# Designing a minibinder against ferrous iron transport protein A

The target is ferrous iron transport protein A from Curtobacterium, or possibly one domain of it.

Target sequence: MDDDPDGQADPADHAGSAARDDVRRADAHRRRALALLATAPIGTRLVVRAHHGDGARDALGTLVARTDTICTVRTRREDVDIALAAVVAARPVPPPPPPRERRHAS

Starting binder: NDYYLEILEKEKDDGIIWEYFAYDGYEFVASFDLKTKEAFVTIQDSYSYSEGIDEIREVLDLPEEEKEELIEEIYERIKKQ

Co-folded model of the target and the binder:
Amino acid sequence: MDDDPDGQADPADHAGSAARDDVRRADAHRRRALALLATAPIGTRLVVRAHHGDGARDALGTLVARTDTICTVRTRREDVDIALAAVVAARPVPPPPPPRERRHAS
Amino acid sequence: NDYYLEILEKEKDDGIIWEYFAYDGYEFVASFDLKTKEAFVTIQDSYSYSEGIDEIREVLDLPEEEKEELIEEIYERIKKQ
């Protein structure tokens, strides 16, 4: 519910209610992410979304380290240190798919 | 070509759809917020921005037409919730 209704005395009481719901959802996602990052075994495959600039960045890979302030995700090309203060969301991911036979290579 | 998108897992969590995909040895995670209609896609090869489409295009070693079809299919699938 993110309509932009005409406000009367307070700018958009309905928009205010939707904004509070959005904040509650975002906070819930962040709390679950932090719980996952704090408790998942090292080696857990996961995706972590974190604030970066005026947007967000995702790291998909393996949890290889954590501290009180940082988690480290190993992607295929690099290890990414992500500040826990910046975390927006995180989820475990399924095991990689089995190798697929190719019938044509090009 | 004879590659196609393989959906490995799909889950709905508090109004957000999450899907895990594979294509031609690449692994992706995508999310779609059913309320805001915001979508994110990332690939294991790099640390992607929130507008991950451009980074995914740069990482994929595929013909440009194939990249566009793949990315569009991922977003269409996750938005069909």
């Amino acid at each position: 519910m993110d309509d932009d209704p005409d406000g009367q005395a307070d700018p958009a009481d309905h928009a205010g209610s939707a904004a509070r719901d959005d904040v509650r959802r975002a906070d819930a996602h962040r709390r679950r992410a932090l719980a996952l990052l704090a408790t998942a075994p090292i080696g857990t495959r996961l995706v972590v979304r974190a604030h970066h600039g005026d947007g967000a960045r995702d790291a998909l890979g393996t949890l290889v380290a954590r501290t009180d302030t940082i988690c480290t995700v190993r992607t295929r090309r690099e290890d990414v240190d992500i500040a826990l203060a910046a975390v927006v969301a995180a989820r475990p991911v399924p095991p990689p798919p089995p190798p697929r036979e190719r019938r044509h290579a090009s | 070509n004879d590659y196609y998108l393989e959906i490995l897992e799909k889950e709905k969590d508090d109004g957000i759809i999450w899907e895990y995909f594979a294509y031609d040895g690449y692994e992706f995670v995508a999310s779609f917020d059913l309320k805001t209609k915001e979508a994110f896609v990332t690939i294991q090869d790099s640390y992607s921005y929130s507008e991950g489409i451009d980074e995914i295009r740069e990482v994929l070693d595929l013909p440009e037409e194939e990249k566009e079809e793949l990315i569009e299919e991922i977003y269409e699938r996750i938005k069909k919730q």

All structures and binding effects described here are computed, and none has been measured.

## The binder's sheet and adjoining loops

What do Y20L, T36H and Q44V do to the starting binder, our first template? Predicted binding is far weaker. In the template, Tyr20 on strand 2 hydrogen-bonds to the target's Arg45 and rests against its Val93 and Pro94. In the binder's loops, Gln44 meets target Leu60, while Thr36 grazes target Arg25. The mutant cannot be placed reliably, so no single mutation can be blamed.

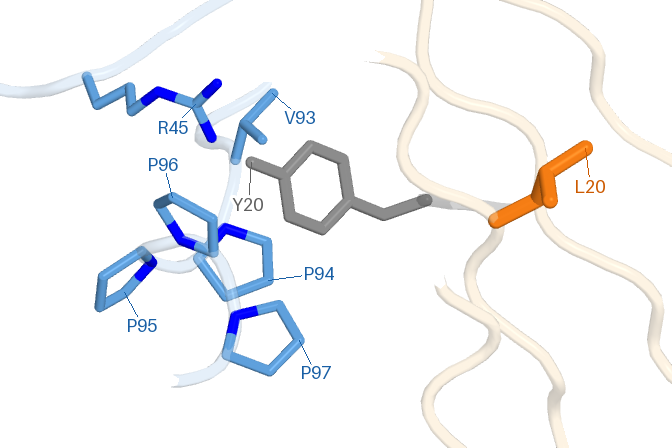
Y20L beside target Arg45, Val93 and Pro94, with the old side chain gray, the new one orange and target residues blue. In every panel, a dashed line is a polar contact in that particular model; only those that persist from model to model count as bonds in the text.

How does the same template take E9F, Y20V and S31Y? It becomes much less likely to bind, by the model, and its position on the target is uncertain. Besides Tyr20, this mutant replaces Glu9, which lies against target Pro94, and Ser31, which hydrogen-bonds to target Arg49. Valine cannot match tyrosine's reach, and a ring at position 31 may crowd the arginine.

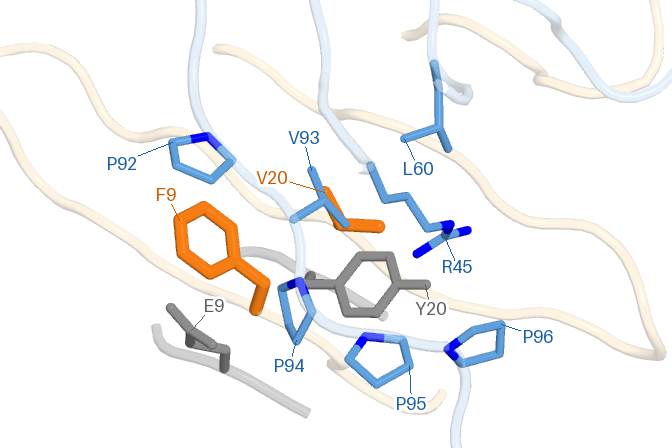
Y20V and E9F near target Arg45, Val93 and Pro94.

What follows from Q44G and Y49G in the loops, with V59D in the helix? Computed binding goes up, and this mutant becomes the template. The glycines give up most of the packing against target Leu60 and Arg57. Binder Asp59, however, forms a salt bridge with target Arg77, which valine hardly reached. Charge pairing may outweigh the lost packing, though more flexible loops could also contribute.

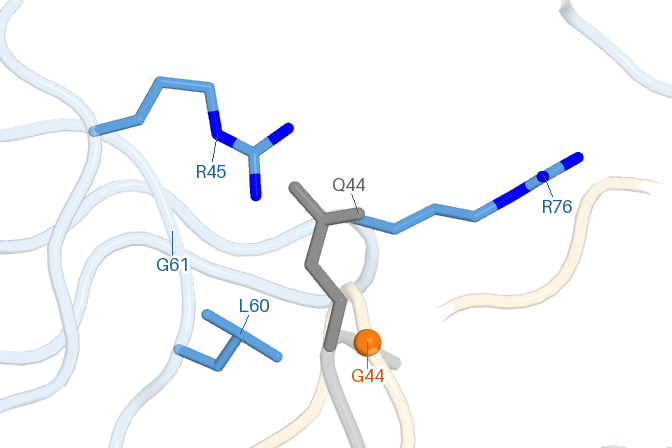
Q44G near target Arg45, Leu60 and Arg76.

## Acidic and aromatic side chains

Does D14E, which lengthens a loop side chain by one carbon, make a difference? It gives a poorer predicted binder. Glutamate still lies against target Arg25 and His29, but lacks the backbone hydrogen bonds that Asp14 makes with them. Binder Asp33 also loses its salt bridge to Arg25. Since the charge is unchanged, local geometry probably matters.

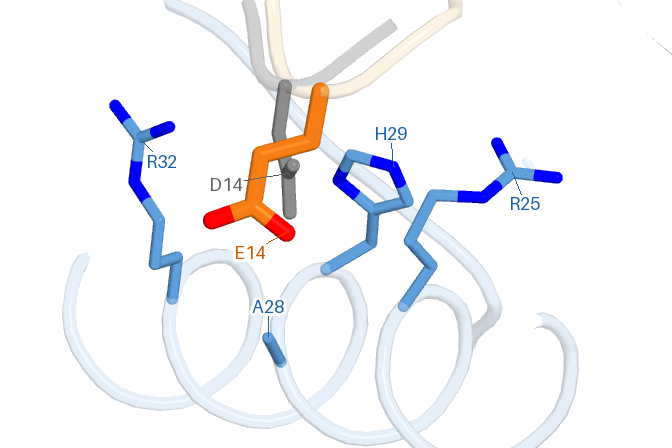
D14E beside target Arg25, His29 and Arg32.

What about A22R, D24N and D33L together? The mutant is predicted to bind far more weakly, with no dependable placement. The template's Ala22 fits against target Pro97, while its Asp24 and Asp33 pair with target Arg103 and Arg25. Removing acids and adding a bulky positive group plausibly suits this arginine-rich surface badly.

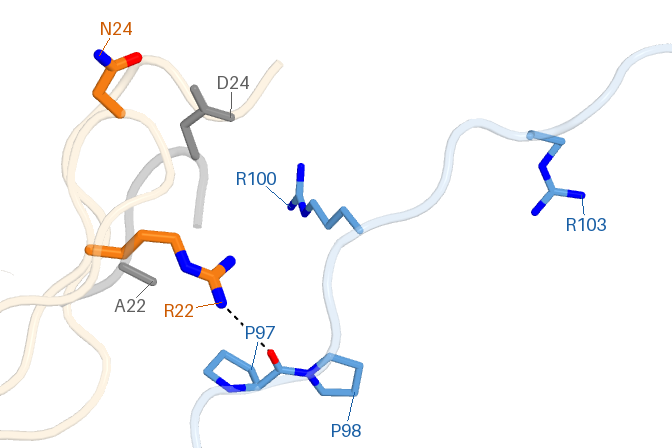
A22R and D24N near target Pro97, Arg100 and Arg103.

Where do Y20F, V29N and G44R lead? Computed binding drops sharply, and no reliable complex emerges. Phenylalanine lacks the hydroxyl of binder Tyr20, which in this template hydrogen-bonds to target Arg91. Asparagine replaces a nonpolar partner of target Leu60, and arginine adds bulk to a nearby loop. Any of these could be responsible.

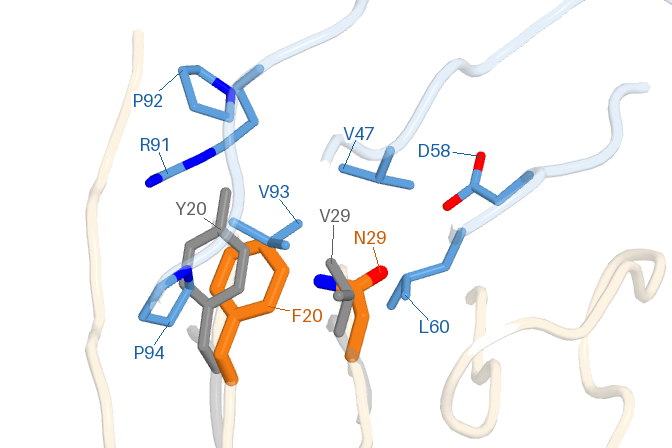
Y20F and V29N near target Leu60, Arg91, Val93 and Pro94.

How do Y3D, F40Y and D61S fare? They make a much poorer predicted binder, again without a trustworthy placement. In the template, Tyr3 leans on target Arg103, Phe40 on strand 4 covers target Arg49 and Ala56, and Asp61 has no lasting partner on the target. Losing the ring at position 3 or adding a hydroxyl at 40 might hurt, but their effects cannot be separated.

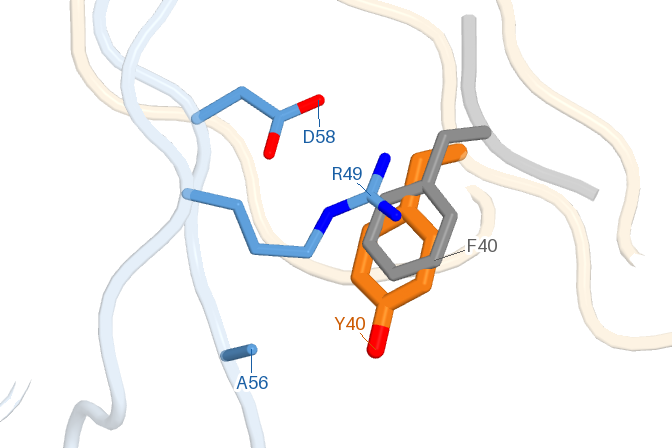
F40Y beside target Arg49, Ala56 and Asp58.

What does D59Y do alone? Predicted binding is weaker. The tyrosine lies against target Arg77, where aspartate formed a salt bridge. Of valine, aspartate and tyrosine, only aspartate offers an opposite charge, which suggests that this helix position gains more from charge pairing than from packing.

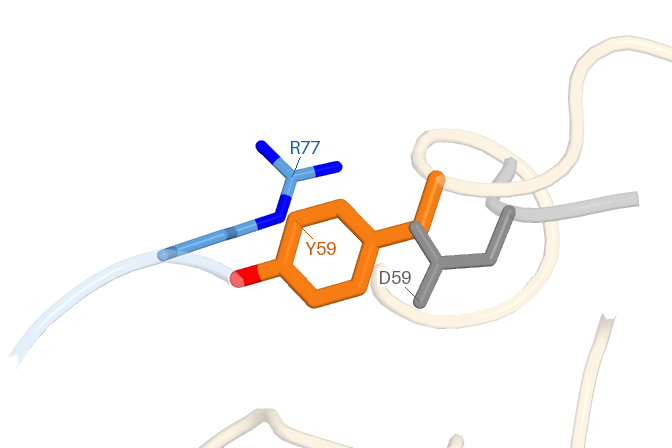
D59Y beside target Arg77.

## Across the strands to the sheet's edge

What happens with E9K, F32L and S48N? The mutant is predicted to bind more tightly and takes over as the template. Binder Lys9 touches target Pro94 as glutamate did, and position 32 still makes no regular contact. On strand 5, Ser48 only brushed target Arg57 and Asp58, whereas Asn48 hydrogen-bonds to Asp58, backbone to backbone. Better strand pairing is a plausible cause, although S48N is never tested alone.

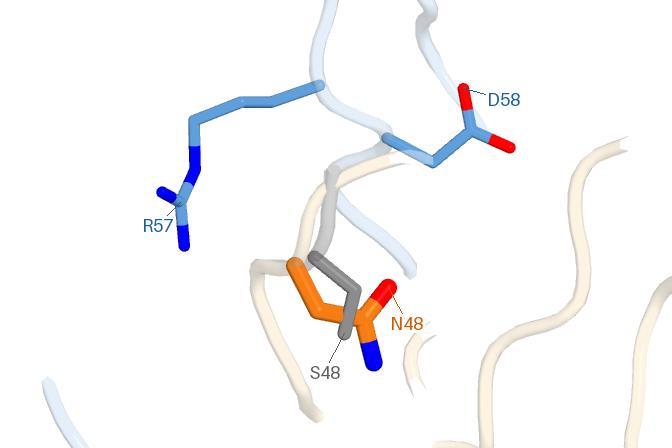
S48N beside target Arg57 and Asp58.

What is the effect of F21L, on strand 2? This mutant is more likely to bind, by the model, and is carried forward as the template. Neither side chain keeps contact with the target, so the contacts do not explain the gain.

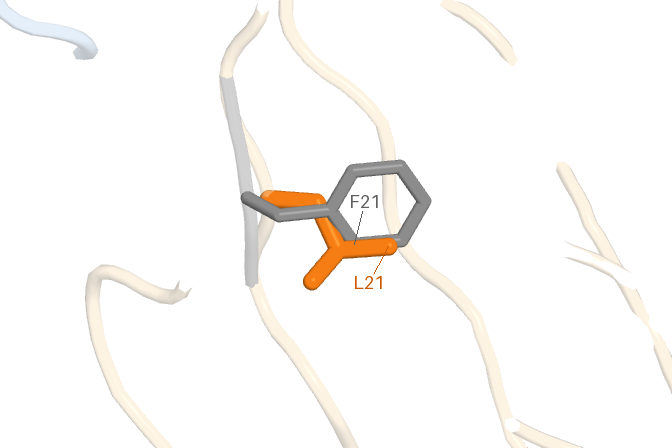
F21L, with no target residue near enough to draw.

How does this template respond to D14S, V29T and F40R? Computed binding falls a long way. Binder Ser14 hydrogen-bonds to target Arg32 but loses aspartate's salt bridge to Arg25. Binder Thr29 meets target Val47 instead of Leu60 and Val93. Binder Arg40 retains some packing and bonds to the backbone of target Ala56, yet brings a positive charge close to target Arg49. Binder Tyr47 also loses its backbone hydrogen bond to target Arg57. Less favorable charge interactions are probably part of the cost.

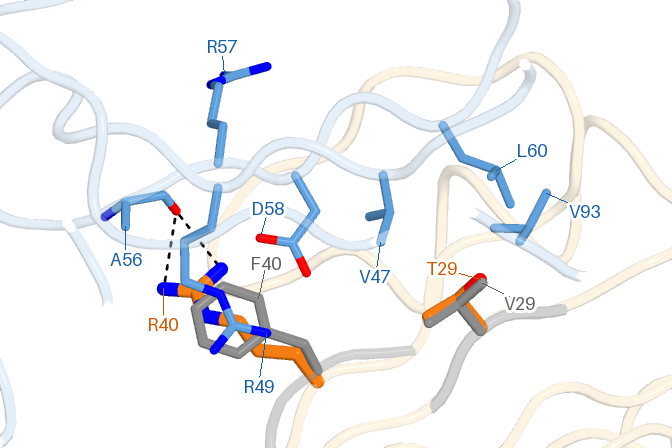
F40R and V29T near target Val47, Arg49, Ala56 and Leu60.

And if the mutation is N48K? The result is a poorer predicted binder. Lysine makes no lasting target contact, so the backbone bond to target Asp58 disappears. Binder Thr42 leaves target Leu60, and binder Asp45 loses its salt bridge to target Arg45. New packing by the binder's Leu8, Tyr26 and Asp59 does not compensate. With neither serine nor lysine holding the backbone bond, asparagine seems to suit this strand's shape best.

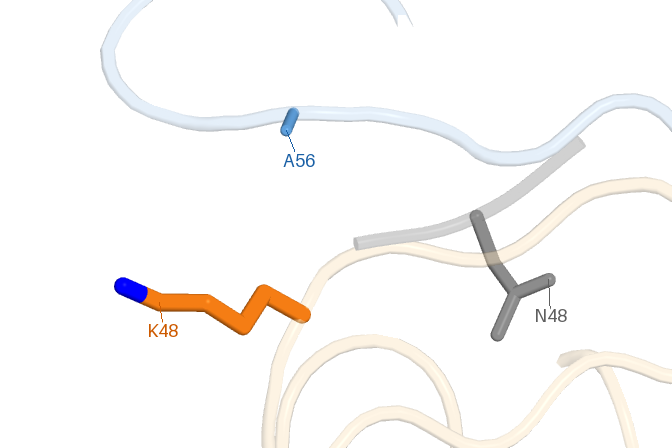
N48K near target Ala56, with the old binder laid onto the new pose.

## The turn between strands 1 and 2, and other loops

What comes of D13G, at the end of strand 1? Predicted binding is much weaker. Binder Asp13 forms salt bridges with target Arg32 and Arg91, plus a backbone hydrogen bond with His29. Glycine keeps none of these, and the binder sits differently. The aspartate probably anchors it by linking the target's helix and sheet.

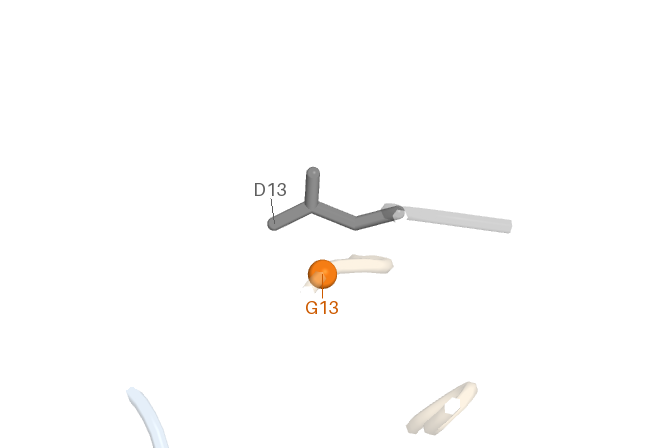
D13G, with the old binder laid onto the new pose and no target residue near enough to draw.

How do V29I, G44S and G49Y work out? By the model, the mutant is far less likely to bind. Binder Ile29 adds target Val47 to valine's contacts, Ser44 trades a backbone hydrogen bond with target Arg76 for packing against Leu60, and the restored Tyr49 finds no stable partner. The binder shifts, bringing its Lys67 near the similarly charged target Arg77 and breaking the bond between its Asp13 and target His29. Replacing the glycines may drive that shift, but this is not isolated.

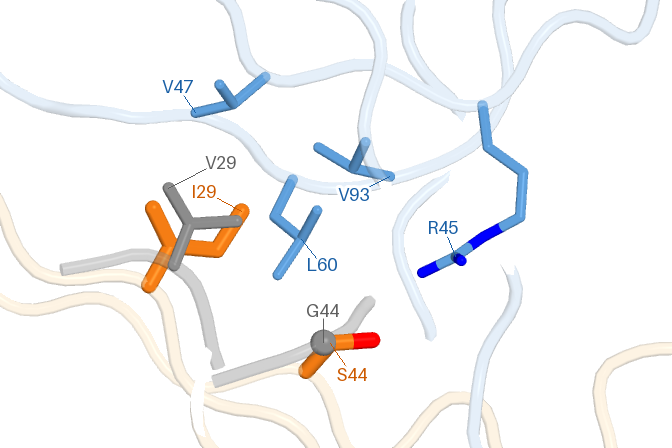
V29I and G44S near target Val47, Leu60 and Val93.

What do the loop mutations D14H, D24Q and K35N bring? Computed binding goes down. Binder His14 keeps the backbone bond with target His29 and touches Ala28 and Arg32, but forfeits the salt bridge to target Arg25. Binder Asn35 rests against that arginine, whereas lysine paired with target Asp22. Position 24 stays peripheral. The missing salt bridges are a likely explanation.

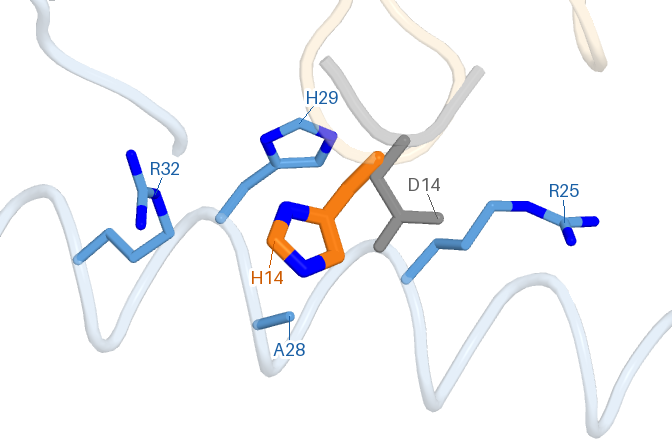
D14H beside target Arg25, Ala28, His29 and Arg32.

What does I16N change on strand 2? This mutant is predicted to bind much more weakly. Binder Ile16 sits against target His29, while asparagine only skims target Arg49. The binder's Asp13 and Asp14 lose their backbone bonds to His29, and Asp13 loses its salt bridge to target Arg32. New contacts, including a different hydrogen bond from Asp14 to His29, do not make up for this. Nonpolar packing at position 16 appears to hold the neighboring turn in place.

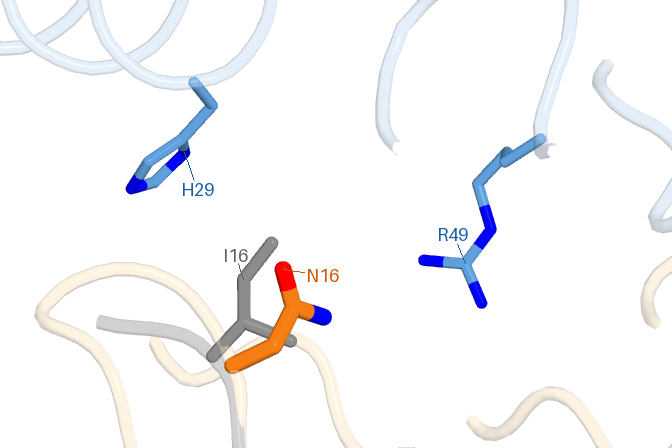
I16N near target His29 and Arg49.

## The whole interface

The best design is the template reached with F21L, carrying E9K, F21L, F32L, Q44G, S48N, Y49G and V59D. It is a far better predicted binder than the starting design, and its interface is modelled with confidence.

Final binder: NDYYLEILKKEKDDGIIWEYLAYDGYEFVASLDLKTKEAFVTIGDSYNGSEGIDEIREDLDLPEEEKEELIEEIYERIKKQ

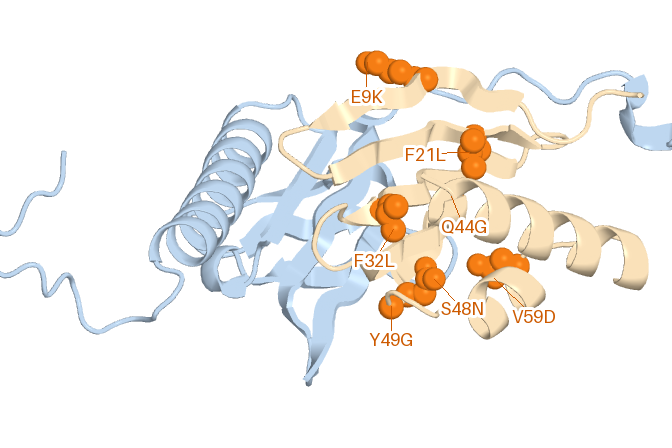
The final complex, with the target pale blue, the binder pale orange and side chains that differ from the start as orange spheres.

The predictions favor a binder that meets this target's arginines with acids. Single mutations support aspartate at binder position 13 for target Arg32 and Arg91, at 14 for Arg25, and at 59 for Arg77. They also support nonpolar Ile16 against target His29, Asn48 where the binder's backbone pairs with target Asp58, and, for unexplained reasons, leucine at binder position 21.

Other preferences rest on combined mutations and are less certain. They are Tyr20 against target Val93 and Pro94, Val29 against target Leu60, Phe40 against target Arg49, and glycines at binder positions 44 and 49. The binder's Trp18, Glu27, Asp45 and Tyr47 also carry the modelled interface, but are never varied.

The predictions disfavor removing or lengthening the anchoring aspartates, making nonpolar contact sites polar, and placing a positive side chain at binder position 40 or 48. Extra packing does not appear to repay a lost salt bridge or backbone hydrogen bond.